Side-chain substitutions in an antibody Fv directed at a D-alanyl carrier protein

The target is bacterial D-alanine--poly(phosphoribitol) ligase subunit 2, a small protein that carries D-alanine for the modification of teichoic acids. The site considered here spans helices and adjoining loops, where exposed hydrophobic side chains lie among polar and charged ones.

Target sequence: METHMEELLRILKELRPDIDFNEKKALIDDGVLDSFDIVALVGEIGETFDVQIGVEGLVPENFNTVQAILGLINRLRDGE

Starting antibody Fv: VH: EVTLKESGPALVKPTQTLTLTCTFSGFSLSDPGVEAGWIRQPPGKALEWLANIWGEYFKFYNPSLKNRLTISKDTSKNQVVLTMTNMDPVDTATYYCARTAAKALDVWGQGTMVTVSS VL: DIQMTQSPSSLSASVGDRVTITCLASEDIIGRLAWYQQKPGKAPKLLIYAADDLESGVPSRFSGSGSGTDYTLTISSLQPEDFATYYCQQVYDAYWTFGGGTKVEIK

Folding the sequences together gives this model.
């Protein structure tokens, strides 16, 4: 059984196989992920985890690390 | 047809704040996938990126200028706005706005020349 | 930050010549590169995106190639309307970093 972290890392690797997400920090602040990456990521997260990321969740703080993205997913699932 | 048009002052005095507006026609900035921004070009010199914005909160600035720049968008007016503080004669340039599609800047404004002089 | 080094800074060529312009990225940008043409007094115009995809309406004499850090714009048979300045741009990250430009002049 995959954990939510394992599922998230699979999504990220499929989106950007060139990025080592274990090494990269500040994914937004350092420009590692661009707007096209975020749109694709939001769509895949919504489908895989059955959540909806609203405009209020589209802030750099939620996407700067894998841990931040996972935290957003967990908060959306807990509140739904 | 999508067009972009820059507007703002042609002449600014040193130390003043420049405000430039880019107005979109034929496309809505309400689309969450839209990314737009600003590039300048001093006379006879290369293109220099200034800032870009995606959504309401994803803003990126040229690190060498970050203390002087603010970018925002006004979706009710279909506009992107750039503010640049403490203008200096070296900031004399043509200022362009542009939009991203397919990971390239496919639509550019005509540019507006800003001269910084006493 | 990704630096884009473009060469040559200028070149002179005759109509009909094959022209090659290069762009070097400071790190692997995985083909996420665009090329622009700019004529005096005009805004830049997109020629090529994704390193080798021709924008609609751009003549087939323009082509792009390259991978990793090394990219090339080629004009197979230079035409009078091709005398302009050309810029590369990396689109690998969220920053819009341009090369220094290559001015193509008539010989």
């Amino acid at each position: 059984m995959e954990t939510h972290m394992e599922e998230l890392l699979r999504i990220l690797k499929e989106l950007r196989p060139d990025i080592d997400f274990n090494e990269k920090k500040a994914l937004i602040d350092d420009g590692v992920l661009d707007s096209f990456d975020i749109v694709a990521l939001v769509g895949e997260i919504g489908e895989t985890f059955d959540v909806q990321i609203g405009v209020e969740g589209l802030v750099p703080e939620n996407f700067n690390t894998v841990q931040a993205i996972l935290g957003l997913i967990n908060r959306l699932r807990d509140g739904e | 047809e999508v067009t972009l048009k820059e507007s703002g002052p042609a002449l600014v005095k040193p130390t003043q704040t420049l405000t430039l507006t880019c107005t979109f026609s034929g496309f809505s900035l309400s689309d969450p996938g839209v990314e737009a921004g600003w590039i300048r070009q001093p006379p006879g010199k290369a293109l220099e990126w200034l800032a870009n914005i995606w959504g309401e909160y994803f803003k990126f600035y040229n690190p060498s200028l970050k203390n002087r720049l603010t970018i925002s968008k006004d979706t009710s007016k279909n506009q992107v706005v750039l503010t640049m503080t403490n203008m200096d004669p070296v900031d004399t340039a043509t200022y362009y706005c542009a939009r991203t599609a397919a990971k390239a800047l496919d639509v550019w404004g005509q540019g507006t020349m800003v001269t910084v002089s006493s | 930050d990704i630096q884009m080094t473009q060469s040559p800074s200028s070149l002179s060529a005759s109509v009909g010549d094959r022209v090659t312009i290069t762009c070097l990225a400071s790190e692997d940008i995985i083909g996420r590169l665009a090329w622009y043409q700019q004529k005096p007094g005009k805004a830049p115009k997109l020629l090529i995106y994704a390193a080798d995809d021709l924008e609609s309406g751009v003549p087939s004499r323009f082509s792009g190639s390259g991978s990793g850090t090394d990219y090339t714009l080629t004009i197979s048979s230079l035409q009078p309307e091709d005398f302009a300045t050309y810029y590369c741009q990396q689109v690998y990250d969220a920053y819009w970093t341009f090369g220094g430009g290559t001015k193509v002049e008539i010989k």

Residues are numbered sequentially along each chain rather than by an antibody convention. Each design is compared with the reference, the best design up to that point. All structures and effects on binding are computed estimates, and none has been tested experimentally.

Binding to the target is first examined for heavy-chain K103R, and the predicted result is a large gain over the starting reference. In CDR-H3, Lys103 only rests against target Phe36. Arginine keeps that contact and adds salt bridges to target Asp34 and Asp37, although heavy-chain Phe60 loses its packing against target Ile28. The broad guanidinium group probably spans the neighbouring carboxylates better than the lysine amine can. The substitution is carried forward.

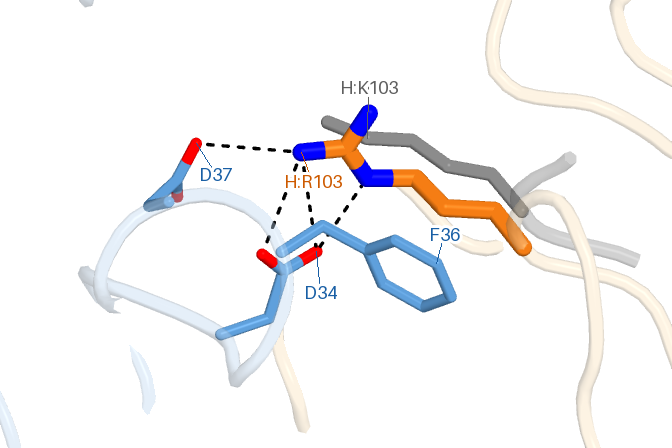
Heavy-chain K103R with target Asp34, Phe36 and Asp37, showing the old side chain in gray, the new one in orange and target residues in blue. Only one of the repeated predictions is pictured each time, with dashes for its possible hydrogen bonds; the text follows the consensus of the predictions, so the two can differ.

Light-chain Y95K sharply lowers predicted affinity. Tyr95, in CDR-L3, lies against target Asp30 and Gly31 and hydrogen-bonds to the backbone of Asp29 and Gly31, whereas lysine finds no lasting partner. The binder shifts, gaining some heavy-chain contacts with target Ser35 and Val42 but losing the bridge from heavy-chain Arg103 to target Asp34 and the backbone bond from light-chain Ala94 to target Gly31. Even beside an acidic loop, positive charge seems a poor replacement for the ring.

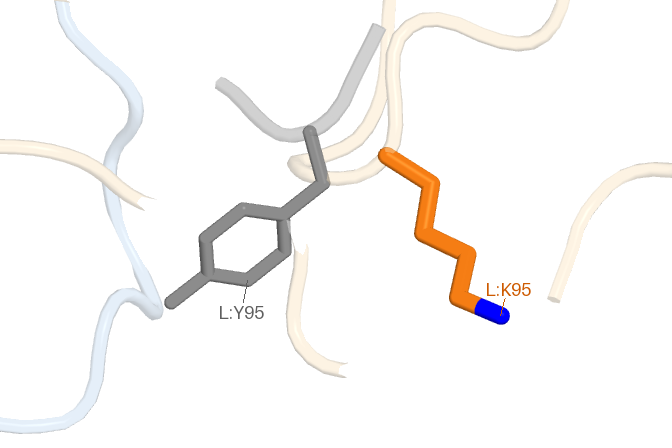
Light-chain Y95K, with the old binder superimposed on the new pose.

If light-chain Y95F is tested, it should come out ahead of the reference. Removing the hydroxyl gives up the hydrogen bonds to the target backbone, but the ring stays against target Asp30 and Gly31. Packing therefore appears to be the useful contribution, and the hydroxyl's bonds may not repay the cost of taking it out of water. This design becomes the reference.

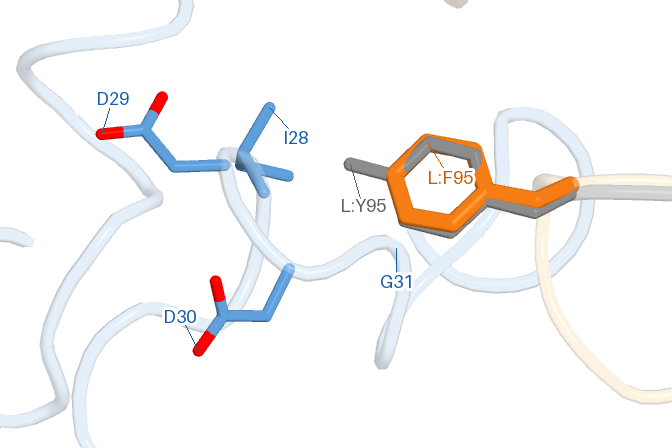
Light-chain Y95F beside target Ile28, Asp29, Asp30 and Gly31.

For heavy-chain W54H, modelled binding shows a large loss relative to the reference. Trp54, in CDR-H2, covers Ser35, Ile38 and Val39 on a target helix. The histidine variant cannot be placed reliably, so its contacts are unknown, but a smaller, more polar ring would plausibly cover this largely hydrophobic surface less well.

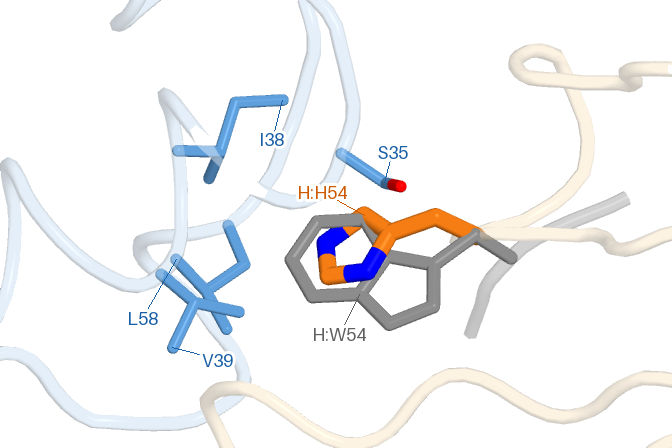
Heavy-chain W54H with target Ser35, Ile38, Val39 and Leu58.

The effect of heavy-chain T100I is to raise predicted affinity. Threonine and isoleucine at this CDR-H3 position both contact target Phe36, and light-chain Tyr92 now gains a hydrogen bond to target Arg16. Isoleucine retains the branched shape of threonine but is wholly nonpolar, which probably suits the phenyl ring better. It joins heavy-chain K103R and light-chain Y95F in the reference.

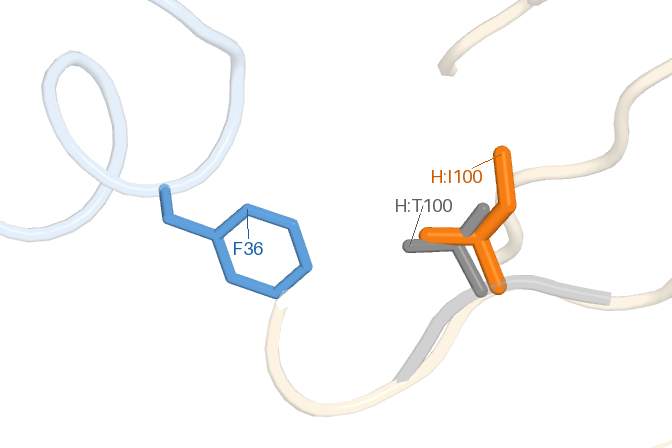
Heavy-chain T100I next to target Phe36.

Heavy-chain R103L, if tested, should fall far behind the reference. Leucine still touches target Phe36 but cannot form the salt bridges to Asp34 and Asp37. Among other changes, heavy-chain Ile100 parts from target Phe36 and heavy-chain Phe58 from target Ile38. Hydrophobic contact alone appears insufficient at this position.

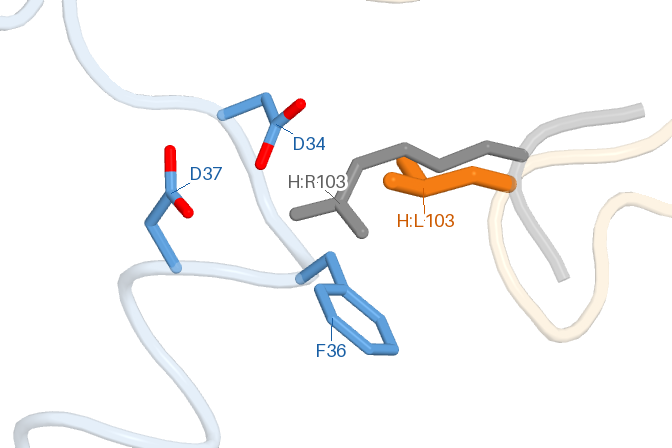
Heavy-chain R103L with target Asp34, Phe36 and Asp37.

When binding is computed for heavy-chain E35A, the result is a loss relative to the reference. Glu35, in CDR-H1, hydrogen-bonds to target Ser35, while alanine makes no persistent contact. Light-chain Arg32 also loses its salt bridge to target Asp34. The glutamate seems useful despite the acidity of the site, presumably because it gives the serine a well-placed acceptor.

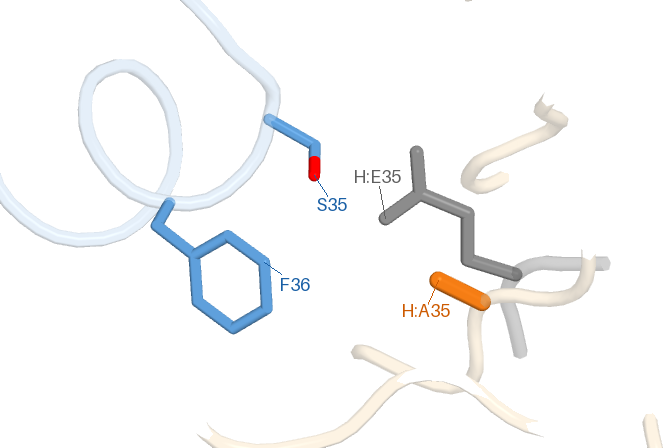
Heavy-chain E35A near target Ser35 and Phe36.

Heavy-chain F58N greatly reduces the expected affinity. Phe58, in CDR-H2, sits in a hydrophobic pocket formed by target Ile28, Ile38, Leu58, Val59, Pro60 and Phe63. Asparagine replaces all this packing with a hydrogen bond to the backbone of target Leu58. Heavy-chain Trp54 and Phe60 pick up contacts with target Leu58 and Ile28, respectively, but these apparently cannot make up for the missing ring.

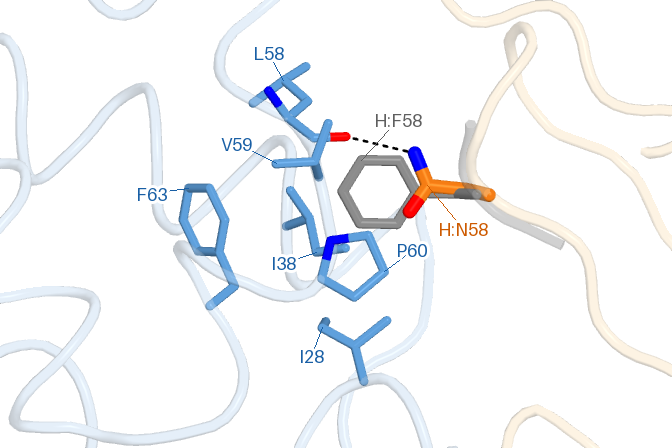
Heavy-chain F58N among target Ile28, Ile38, Leu58, Val59, Pro60 and Phe63.

A test of heavy-chain F60P should find it about level with the reference. Phe60, also in CDR-H2, only grazes target Ile28 and Leu33, and proline has no stable contact. Heavy-chain Tyr57 gains contact with target Pro60 as heavy-chain Phe58 loses target Ile38. The ring at position 60 seems to contribute little, and the reference is retained.

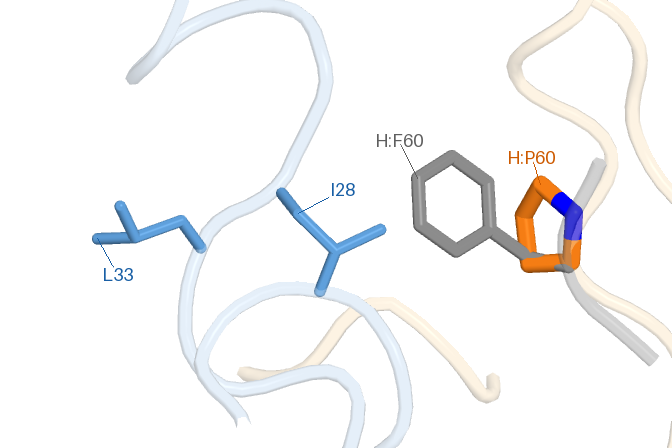
Heavy-chain F60P with target Ile28 and Leu33.

Binding is next modelled for heavy-chain F58K, and the result is a large loss. Whereas phenylalanine fills the pocket around target Ile28, Leu58 and Phe63, the lysine variant yields no dependable bound arrangement. Burying a charge there is likely to be costly, and together with the asparagine result this suggests a need for nonpolar bulk.

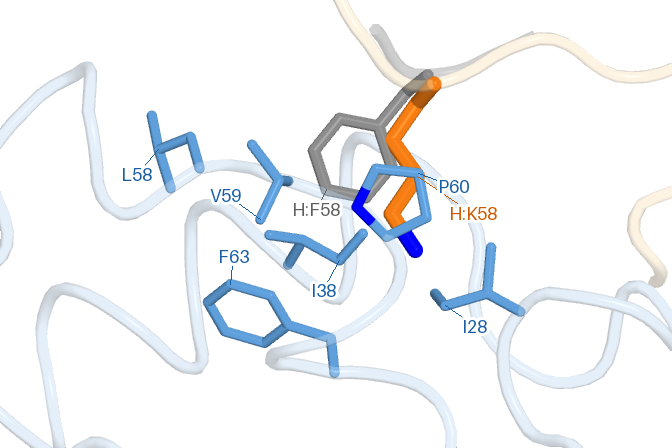
Heavy-chain F58K superimposed on the earlier design's pose, with target Ile28, Ile38, Leu58, Val59, Pro60 and Phe63.

Light-chain F95D lowers the binder's predicted affinity. Aspartate does not maintain the ring's contacts with target Asp30 and Gly31, and light-chain Ile30, Tyr92 and Ala94 lose interactions with target Asp18, Arg16 and Gly31, respectively. New heavy-chain contacts, including a hydrogen bond from Lys66 to the backbone of target Asp29, do not compensate. Lost packing is the likely cause, perhaps compounded by repulsion from the acidic loop.

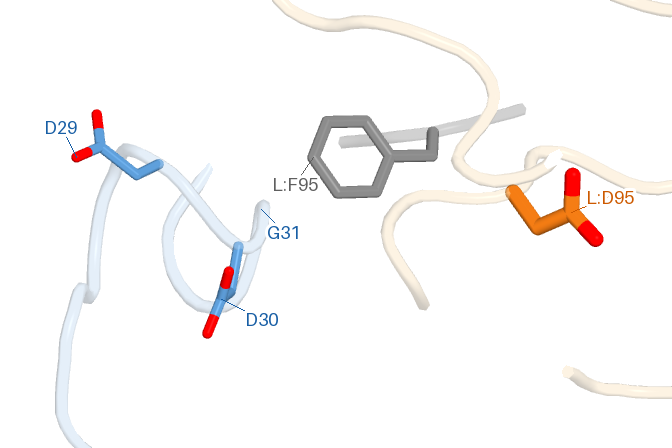
Light-chain F95D beside target Asp29, Asp30 and Gly31.

If the reversion heavy-chain R103K is tested, it should come out behind the reference. In this background lysine touches target Phe36 and does bridge to Asp34, but it does not engage Asp37. The bridge from light-chain Arg32 to target Asp34 and the bond from light-chain Tyr92 to target Arg16 also disappear. Positive charge thus seems to supply only part of what arginine offers.

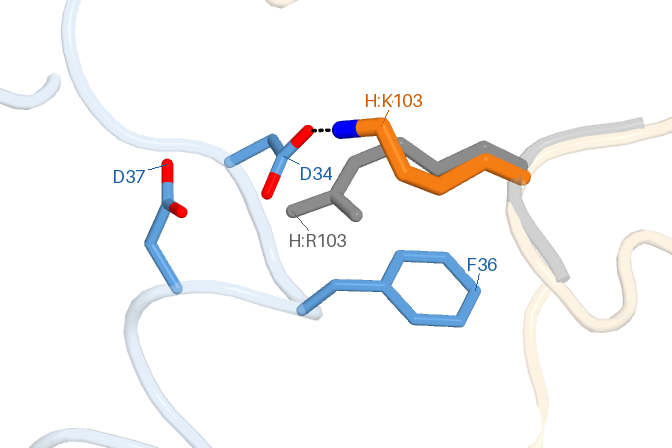
Heavy-chain R103K with target Asp34, Phe36 and Asp37.

For heavy-chain R103F, the computed result is a large loss of binding. The new ring meets target Phe36, but the salt bridges to Asp34 and Asp37 are gone, as is the bond from light-chain Tyr92 to target Arg16. Phenylalanine and leucine both cost more than lysine, which supports charge pairing as the main role of this position.

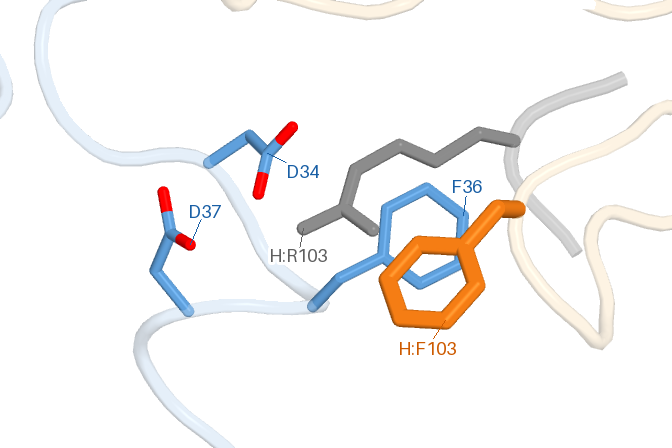
Heavy-chain R103F with target Asp34, Phe36 and Asp37.

Light-chain A94N leaves predicted affinity essentially unchanged. Ala94, in CDR-L3, touches target Gly31 and Asp34 and shares a backbone hydrogen bond with Gly31. Asparagine preserves these interactions and adds a bond to the backbone of target Leu33, whose benefit may be cancelled by desolvation of the amide. The substitution is not carried forward.

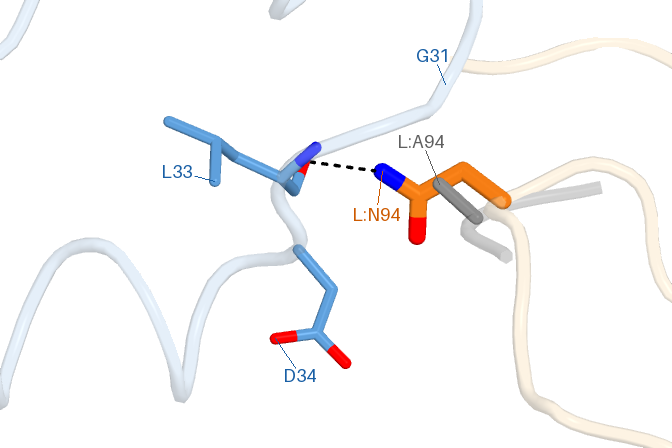
Light-chain A94N with target Gly31, Leu33 and Asp34.

Put to the test, light-chain R32D should trail the reference. Arg32, in CDR-L1, lies against the like-charged target Arg16 but also forms salt bridges to target Asp34 and Asp37. Aspartate makes no sustained contact, even with that arginine. Attraction to the target's acidic pair appears to outweigh the repulsion that the substitution removes.

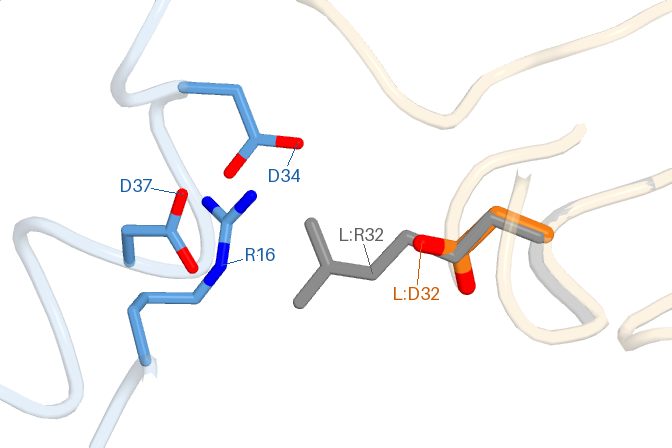
Light-chain R32D with target Arg16, Asp34 and Asp37.

Modelled binding for heavy-chain Y57L shows approximate parity with the reference. Tyrosine and leucine at this CDR-H2 position both lean on target Val59, suggesting that a modest nonpolar surface suffices without the ring or hydroxyl. The reference keeps tyrosine.

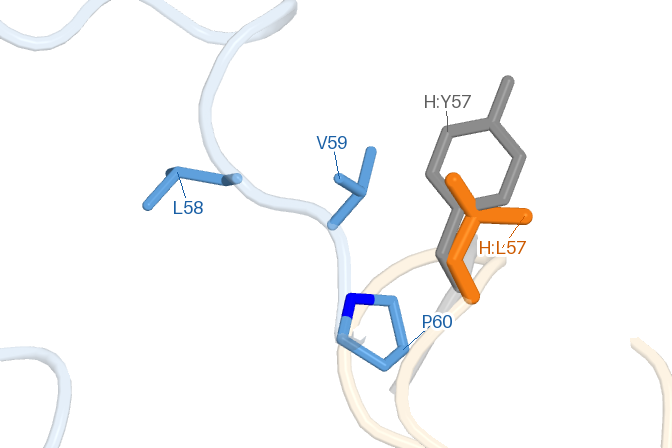
Heavy-chain Y57L beside target Leu58, Val59 and Pro60.

The effect of light-chain F95N is to lower expected affinity. Asparagine gives up the packing against target Asp30 and Gly31, while light-chain Ile30 loses target Asp18 and light-chain Arg32 loses its packing with target Arg16 and its bridge to Asp34. The heavy chain gains the same contacts as in the aspartate design. Because a neutral amide also falls short, the absent ring explains the losses at this position better than charge does.

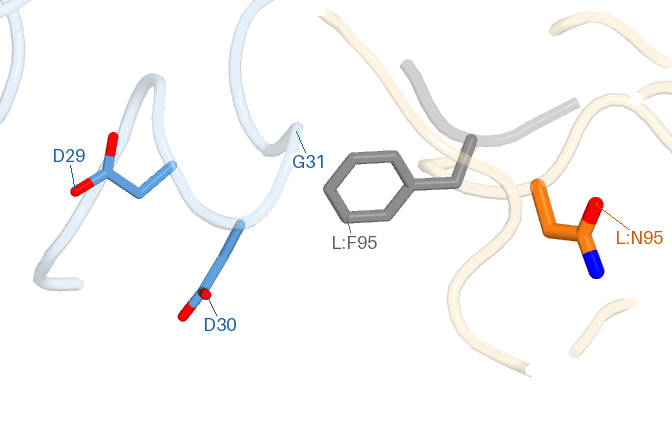
Light-chain F95N beside target Asp29, Asp30 and Gly31.

The best design overall combines heavy-chain T100I+K103R with light-chain Y95F. It is predicted to bind far better than the starting Fv, and its interface is modelled with confidence.

Its sequence is: VH: EVTLKESGPALVKPTQTLTLTCTFSGFSLSDPGVEAGWIRQPPGKALEWLANIWGEYFKFYNPSLKNRLTISKDTSKNQVVLTMTNMDPVDTATYYCARIAARALDVWGQGTMVTVSS VL: DIQMTQSPSSLSASVGDRVTITCLASEDIIGRLAWYQQKPGKAPKLLIYAADDLESGVPSRFSGSGSGTDYTLTISSLQPEDFATYYCQQVYDAFWTFGGGTKVEIK

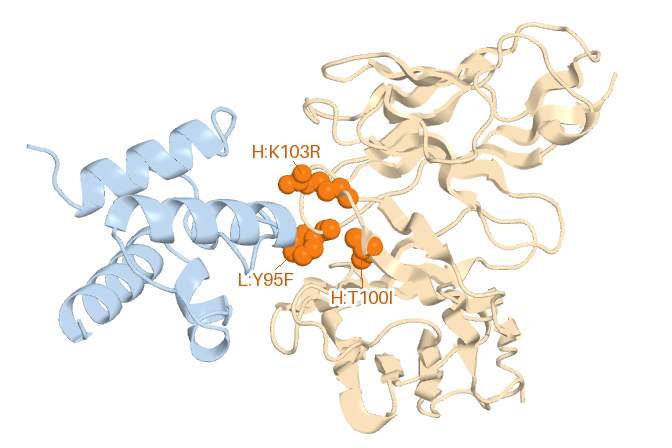
The whole final complex, with the target in pale blue, the binder in pale orange and the side chains that differ from the start as orange spheres.

Taken together, the predictions favor a binder that pairs the target's acidic residues with arginine and covers its hydrophobic surfaces with large nonpolar groups. Heavy-chain Arg103 and light-chain Arg32 engage target Asp34 and Asp37, while heavy-chain Glu35 supplies an acceptor for target Ser35. Heavy-chain Phe58 fills the pocket around target Ile28 and Phe63, heavy-chain Trp54 covers target Ile38 and Val39, and isoleucine is preferred to threonine at heavy-chain position 100, beside target Phe36. Against target Asp30 and Gly31, light-chain position 95 does best with an aromatic ring, phenylalanine ahead of tyrosine.

Heavy-chain positions 57 and 60 and light-chain position 94 tolerate the substitutions examined. The predictions disfavor replacing either arginine, shortening heavy-chain Glu35 to alanine, and exchanging the rings at heavy-chain positions 54 and 58 or light-chain position 95 for polar or charged side chains, even when a new hydrogen bond results.